Sequence changes in a nanobody against a probable Fe(2+)-trafficking protein

The target is a probable Fe(2+)-trafficking protein from Nitrosomonas eutropha.

Target sequence: MARNVQCIKLGCEAEGLDFPPYPGELGKRIFENVSREAWGQWIKHQTMLVNEMRLSMADIKARKYLATQMEAYFFGEGAEQPVGYVPPEK

Starting nanobody, numbered sequentially along the chain: EVQLVESGGGVVQPGGSLRLSCAASGFTSRRYVDAWYRQAAGIERELIASIFFLGFTYYVDSVKGRFTISRDNSENTMYLQMNSLRAEDTGLYYCARMDLSGKGESYWGQGTLVTVSS

Predicted complex (target, then binder):
Amino acid sequence: MARNVQCIKLGCEAEGLDFPPYPGELGKRIFENVSREAWGQWIKHQTMLVNEMRLSMADIKARKYLATQMEAYFFGEGAEQPVGYVPPEK
Amino acid sequence: EVQLVESGGGVVQPGGSLRLSCAASGFTSRRYVDAWYRQAAGIERELIASIFFLGFTYYVDSVKGRFTISRDNSENTMYLQMNSLRAEDTGLYYCARMDLSGKGESYWGQGTLVTVSS
């Protein structure tokens, strides 16, 4: 009935979503590894990004940006994880 | 109150076409995913297609190229165009909506029966 996942974002078992919330392989990864609670956290974060960056959901570049941010948010891949490590200046 | 109502099911010959409709009412969220599921006798319900509020679509491999999901915002109605139907497409078809703006709440219709028989 209710399905549980090992939520990669929360680090524990939690109730998962009922179906993939995003198309393609990224949607499958989220469905398998992200809880309903963690999804809610991302949605709040996405709303902040849209407001702060003044993004238009009709703009293809904005949608690509948000997809990249979502993948990094849950899985730590892409520019945020390795690029976020910056050696100290001299 | 929120409601999803399917229609358009029926009996069709193999190779035929059918269009299912899902009328949504009472929803206030503008951020959601709509989907079609199907259930054959003795089998668990399976996702077959979905459409995101931004217009992205997803299809499982078994229906890709044959089925098309779409939405008419003026009528608040989602459609599933089913072409090149096969006997294994027979089942009870449900529409569903997941609200993406909060807790990920899901809502389900009652189902419409599709029978593909020779």
């Amino acid at each position: 009935m209710a399905r549980n996942v090992q939520c990669i974002k929360l680090g524990c078992e939690a109730e998962g979503l009922d179906f993939p919330p995003y198309p393609g392989e990224l949607g499958k990864r989220i469905f398998e590894n992200v809880s309903r609670e963690a999804w809610g956290q991302w949605i709040k974060h996405q709303t902040m990004l849209v407001n702060e960056m003044r993004l238009s959901m009709a703009d293809i570049k904005a949608r690509k940006y948000l997809a990249t941010q979502m993948e990094a948010y849950f899985f730590g891949e892409g520019a945020e994880q390795p690029v976020g490590y910056v050696p100290p200046e001299k | 109150e929120v409601q999803l109502v399917e229609s358009g099911g029926g009996v069709v010959q193999p190779g035929g076409s059918l269009r299912l409709s899902c009328a949504a009412s009472g929803f206030t969220s503008r951020r959601y995913v709509d989907a079609w599921y199907r259930q054959a006798a003795g089998i668990e319900r399976e996702l077959i297609a979905s459409i995101f509020f931004l217009g992205f679509t997803y299809y499982v491999d078994s229906v890709k190229g044959r089925f098309t999901i779409s939405r008419d915002n003026s009528e608040n109605t989602m459609y599933l165009q089913m072409n090149s139907l096969r006997a294994e497409d027979t089942g009870l078809y449900y529409c569903a909506r997941m609200d993406l703006s909060g807790k990920g709440e899901s809502y389900w219709g009652q189902g419409t029966l599709v029978t593909v028989s020779s």

The structures and binding effects below may be plausible, but all are computed and none is measured.

Q: Binder S106, in CDR3, lies against target D18 and hydrogen-bonds to it. How would binding shift if the starting design took on S106→K?

A: It would likely weaken, so the starting design remains the incumbent, the best so far. The variant cannot be placed reliably on the target. Lysine might seem a natural partner for aspartate, but this spot may need a short hydrogen-bonding side chain more than an opposite charge.

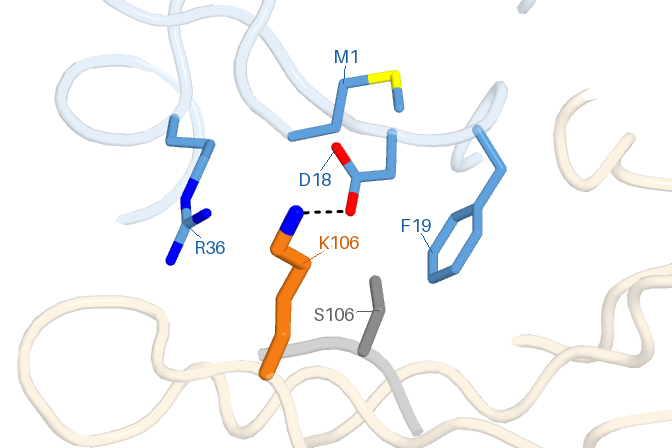
S106→K near target D18, F19 and R36, with the old side chain gray, the new one orange and target residues blue. These views use one predicted model apiece and draw its polar contacts as dashes; a bond that most other predictions lack is treated as absent in the text.

Q: Binder F53, in CDR2, has no steady target contact, while G104, in CDR3, makes a backbone hydrogen bond to target R36. Would F53→L with G104→Q compromise the binder's hold?

A: Yes, it likely would, and no dependable bound arrangement emerges. Glycine may permit a loop shape or close approach that glutamine hinders, though this step cannot separate the two replacements.

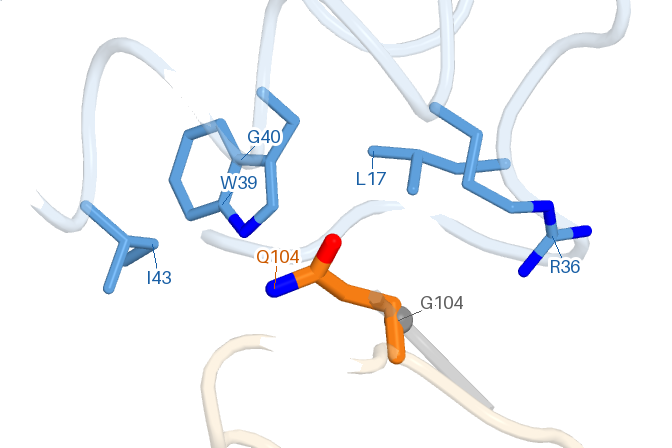
G104→Q with target L17, R36, W39, G40 and I43.

Q: Binder T57, in CDR2, makes no lasting contact with the target. If the T57→I variant were built, would it beat the incumbent?

A: Probably not; they would be about even, and T57 stays. Binder R31 gains a contact with target M57, but the isoleucine itself finds no partner, which may be why it matters so little.

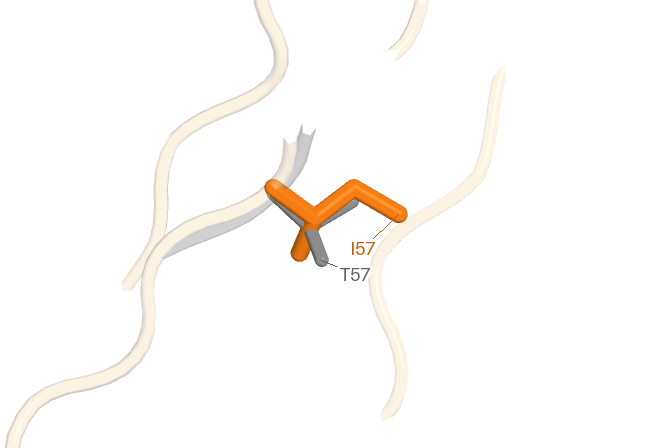
T57→I, with the old binder laid onto the new pose and no target residue near enough to draw.

Q: Binder D34, in CDR1, does not consistently touch the target. Is the D34→E variant worse at binding than the incumbent?

A: No, they are predicted to be comparable, and D34 is retained. Glutamate keeps the charge and likewise stays out of contact. Elsewhere, binder K103 meets target R36, while binder F52 loses target P21.

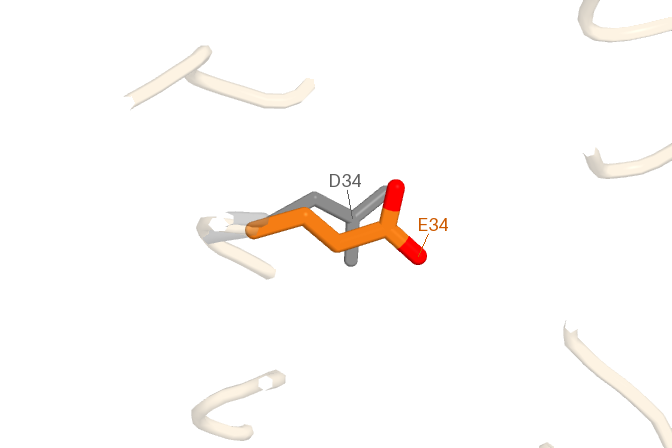
D34→E, with no target residue close enough to show.

Q: Binder R30, in CDR1, also lacks a regular partner on the target. How does R30→D alter the interaction?

A: The predicted interaction is slightly enhanced, and this variant becomes the incumbent. D30 has no steady partner either, so contacts do not explain the gain. A longer-range effect of reversing the charge is one possibility.

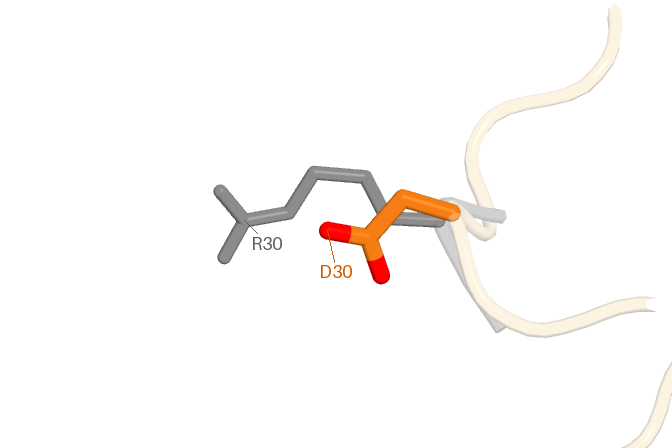
R30→D, with no target residue within drawing distance.

Q: Binder V33, in CDR1, rests against target F19. How would binding shift with V33→I?

A: It would likely weaken, and the binder's placement becomes uncertain. Isoleucine is just as nonpolar and only one carbon larger, which suggests little spare room on this side of the target's ring.

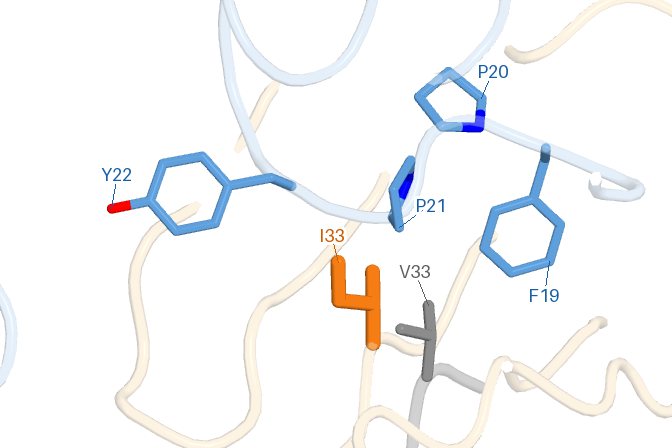
V33→I beside target F19, P20, P21 and Y22.

Q: In the incumbent, binder F52, in CDR2, lies across target P21, Y22 and P23. Would F52→L loosen the binder's hold?

A: Yes, probably, and the modelled complex is too uncertain to yield contacts. Aromatic faces stack well against proline rings, and branched leucine may be unable to supply that flat surface.

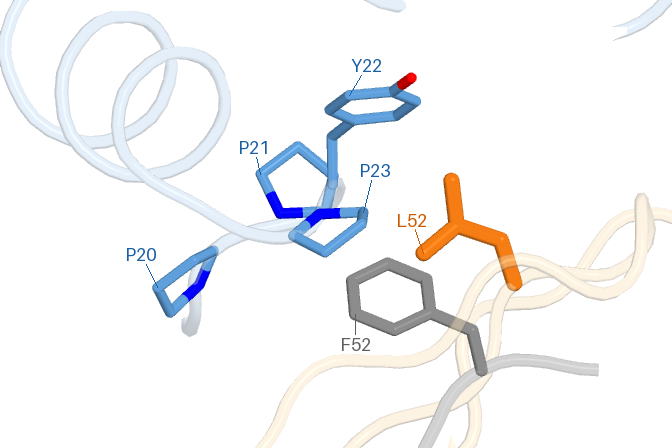
F52→L beside target P20, P21, Y22 and P23.

Q: Binder F52 covers target P21 to P23, and K103, in CDR3, grazes target L17, R36, W39 and G40. Would a variant with F52→N and K103→A beat the incumbent?

A: Probably not; it would fall short, with no clear binding geometry. Putting a small polar group in place of the ring is a plausible cause, although the loss of lysine may contribute.

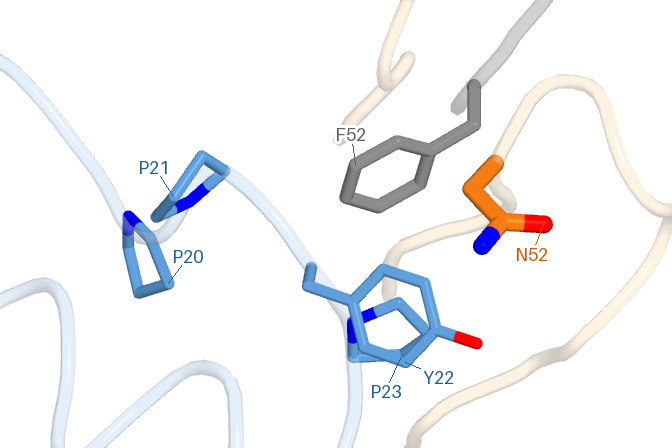
F52→N with the target stretch from P20 to P23.

Q: In CDR3, binder E105 brushes target R36, and binder S106 hydrogen-bonds to target D18. Is a variant with E105→D and S106→K worse at binding than the incumbent?

A: Yes, it is predicted to be far worse, and its contacts cannot be assigned. Lysine was already unfavorable alone in the starting design. Shortening the neighboring acid may add to the cost, but that replacement is not tested separately.

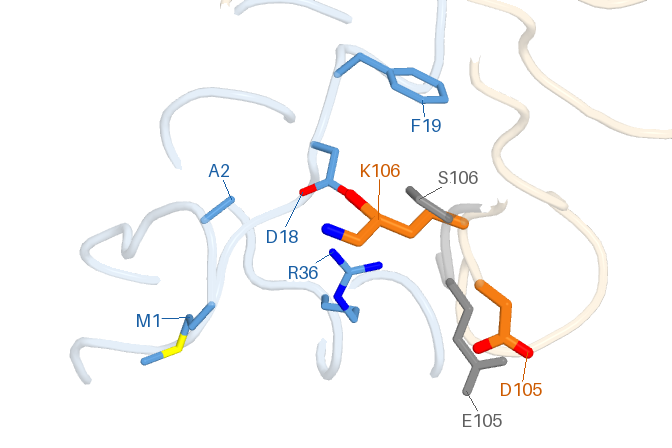
E105→D and S106→K near target D18, F19 and R36.

Q: Binder L54, in CDR2, leans on target R63, while binder S106 pairs with target D18. How do L54→R and S106→Y together alter the interaction?

A: The predicted interaction is greatly diminished, leaving no trustworthy picture of the complex. The new arginine could repel target R63, and tyrosine may be too bulky for the serine's place. Either or both could be responsible.

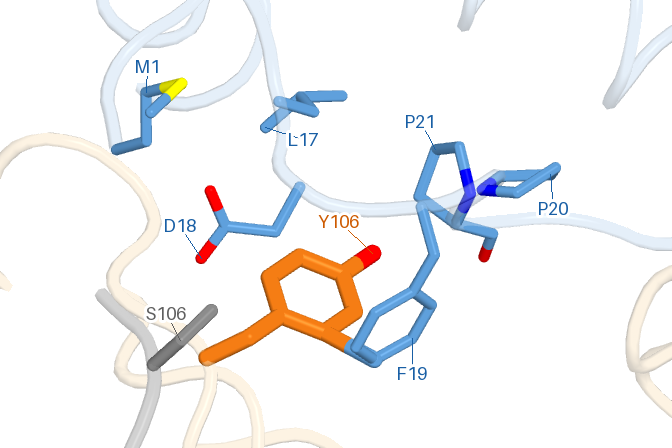
S106→Y near target L17, D18, F19, P20 and P21.

Q: Binder M98, in CDR3, touches target L17, F19 and P21, and binder F52 spans target P21 to P23. How would binding shift with F52→I and M98→V?

A: It would likely weaken, and no reliable placement is found. Both replacements stay hydrophobic, so shape may be the issue: isoleucine lacks the flat ring, and valine lacks methionine's reach. Their individual effects are unknown.

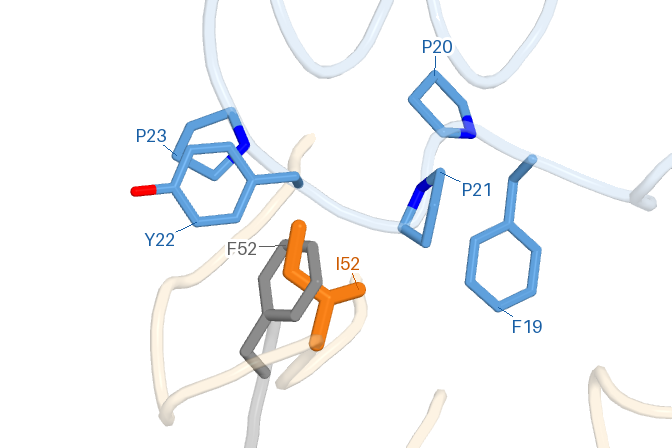
F52→I with the target stretch from F19 to P23.

Q: Binder F56, in CDR2, sits against target P23, and G102, in CDR3, skims target W39, G40 and I43. Would F56→D with G102→T compromise the binder's hold?

A: Unlikely; the hold would probably tighten slightly, and both replacements enter the incumbent. D56 still meets target P23, so that contact appears not to require a ring. T102 makes a backbone hydrogen bond to target W39, which may help anchor the loop, though neither replacement can be credited alone.

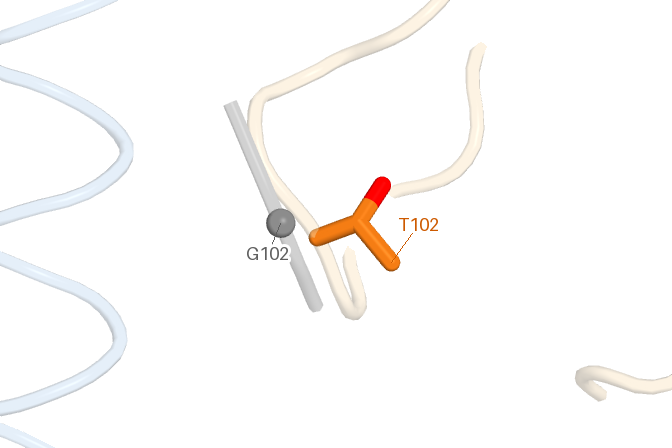
G102→T, with no target residue near enough to be drawn in this view.

Q: Binder R31, in CDR1, lightly touches target M57, and binder F52 still covers target P21 to P23. Would a variant with R31→N and F52→N beat the incumbent?

A: Probably not; it would fall short. N31 has no steady partner, and N52 only grazes target P23. Binder L47 gains target F19 and P20, and binder W108 gains target D18, but binder L54 and A96 lose target R63 and F19, respectively. The thinner coverage of the prolines fits a need for the ring at position 52, though N31 may share the blame.

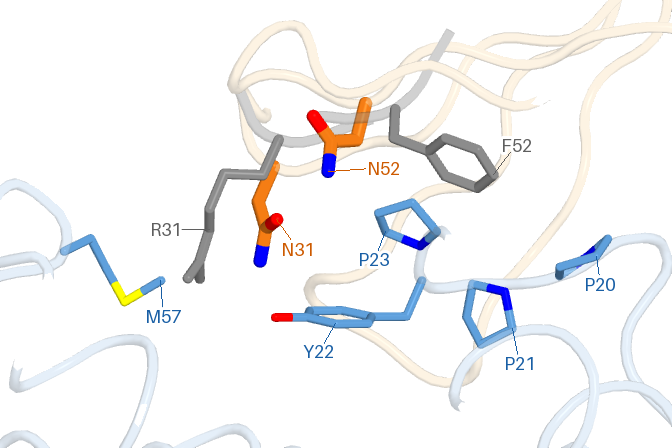
R31→N and F52→N with target P20 to P23 and M57.

Q: Binder A96, at the base of CDR3, contacts target F19. Is the A96→W variant worse at binding than the incumbent?

A: No, it is predicted to be far better and becomes the incumbent. W96 also meets target F19, and its broad ring probably buries more of that side chain than a methyl group can. The surroundings rearrange: binder L47 and S50 now touch F19 in place of binder A35 and Y37, and binder M98 loses target L17. Binder R31 also gains a hydrogen bond to target Q46, so some of the benefit may be indirect.

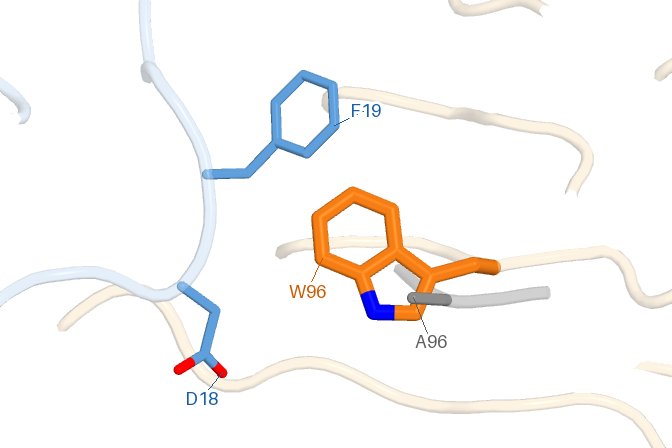
A96→W beside target D18 and F19.

Q: Binder R31 now hydrogen-bonds to target Q46, which lies in a helix. How does R31→N alone alter the interaction?

A: The predicted interaction is diminished, so R31 stays. N31 makes only glancing contact with Q46, and binder F52 and M98 both lose target P21. Asparagine can form hydrogen bonds but is probably too short to keep this one.

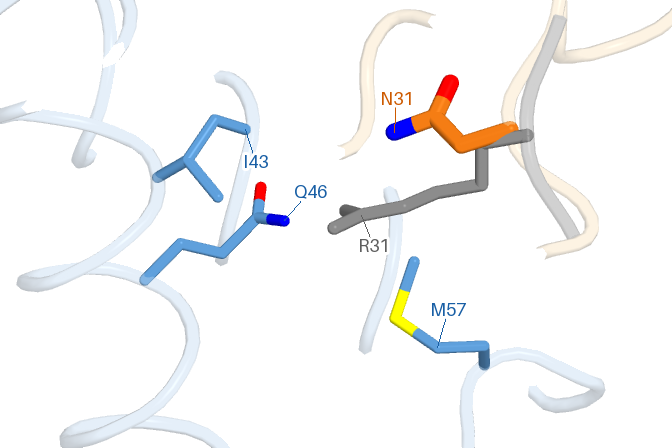
R31→N with target I43, Q46 and M57.

Q: Binder D56 touches target P23, and binder W96 touches target F19. How would binding shift if D56→F and W96→A restored the starting residues?

A: It would likely weaken greatly, and the incumbent stands. F56 keeps the P23 contact, but A96 scarcely reaches F19. Binder A35 and Y37 return to F19, and Y37 hydrogen-bonds to the backbone of target D18. Meanwhile, binder R31 loses its bond to target Q46, and binder V33 and S50 lose target P21 and F19, respectively. Given the large effect of A96→W alone, removing tryptophan is probably the main cause.

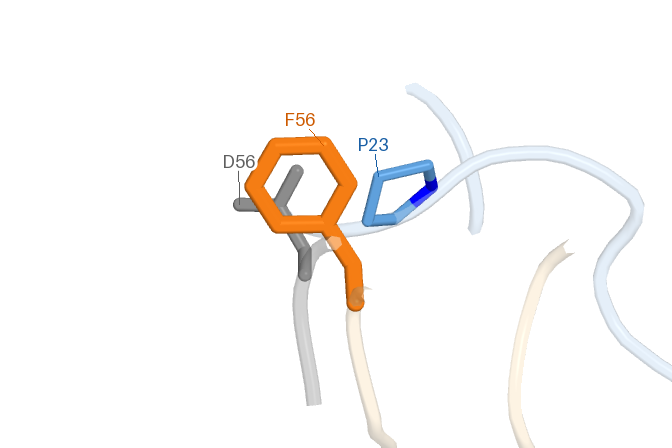
D56→F beside target P23.

The best design overall carries R30→D, F56→D, A96→W and G102→T. It is predicted to bind far better than the start, with moderate confidence in its modelled interface.

Final sequence: EVQLVESGGGVVQPGGSLRLSCAASGFTSDRYVDAWYRQAAGIERELIASIFFLGDTYYVDSVKGRFTISRDNSENTMYLQMNSLRAEDTGLYYCWRMDLSTKGESYWGQGTLVTVSS

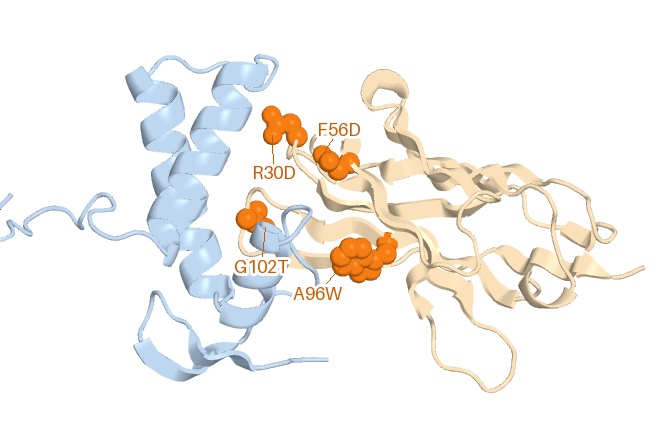
The final complex, with the target pale blue, the binder pale orange and side chains that differ from the start as orange spheres.

The predictions favor a binder that closely covers the target loop from D18 to P23. Target F19 is best served by tryptophan at binder position 96, the clearest single gain, surrounded by binder V33, L47, S50 and M98. Target P21 to P23 appears to want an aromatic face at binder position 52, while position 56 accepts aspartate.

Around this core, the favored design has a long hydrogen-bond donor at binder position 31 for target Q46 and a small serine at 106 for target D18. Backbone hydrogen bonds link binder L100 and T102 to target W39, and binder K103 and G104 to target R36. Nonpolar binder F53 and L54 rest on target M57 and R63.

In the binder, the predictions argue against enlarging V33, shortening R31, removing the ring at 52 or 96, or putting a long or bulky residue at 106. G104→Q, L54→R and M98→V also merit caution, although each appears only alongside another replacement.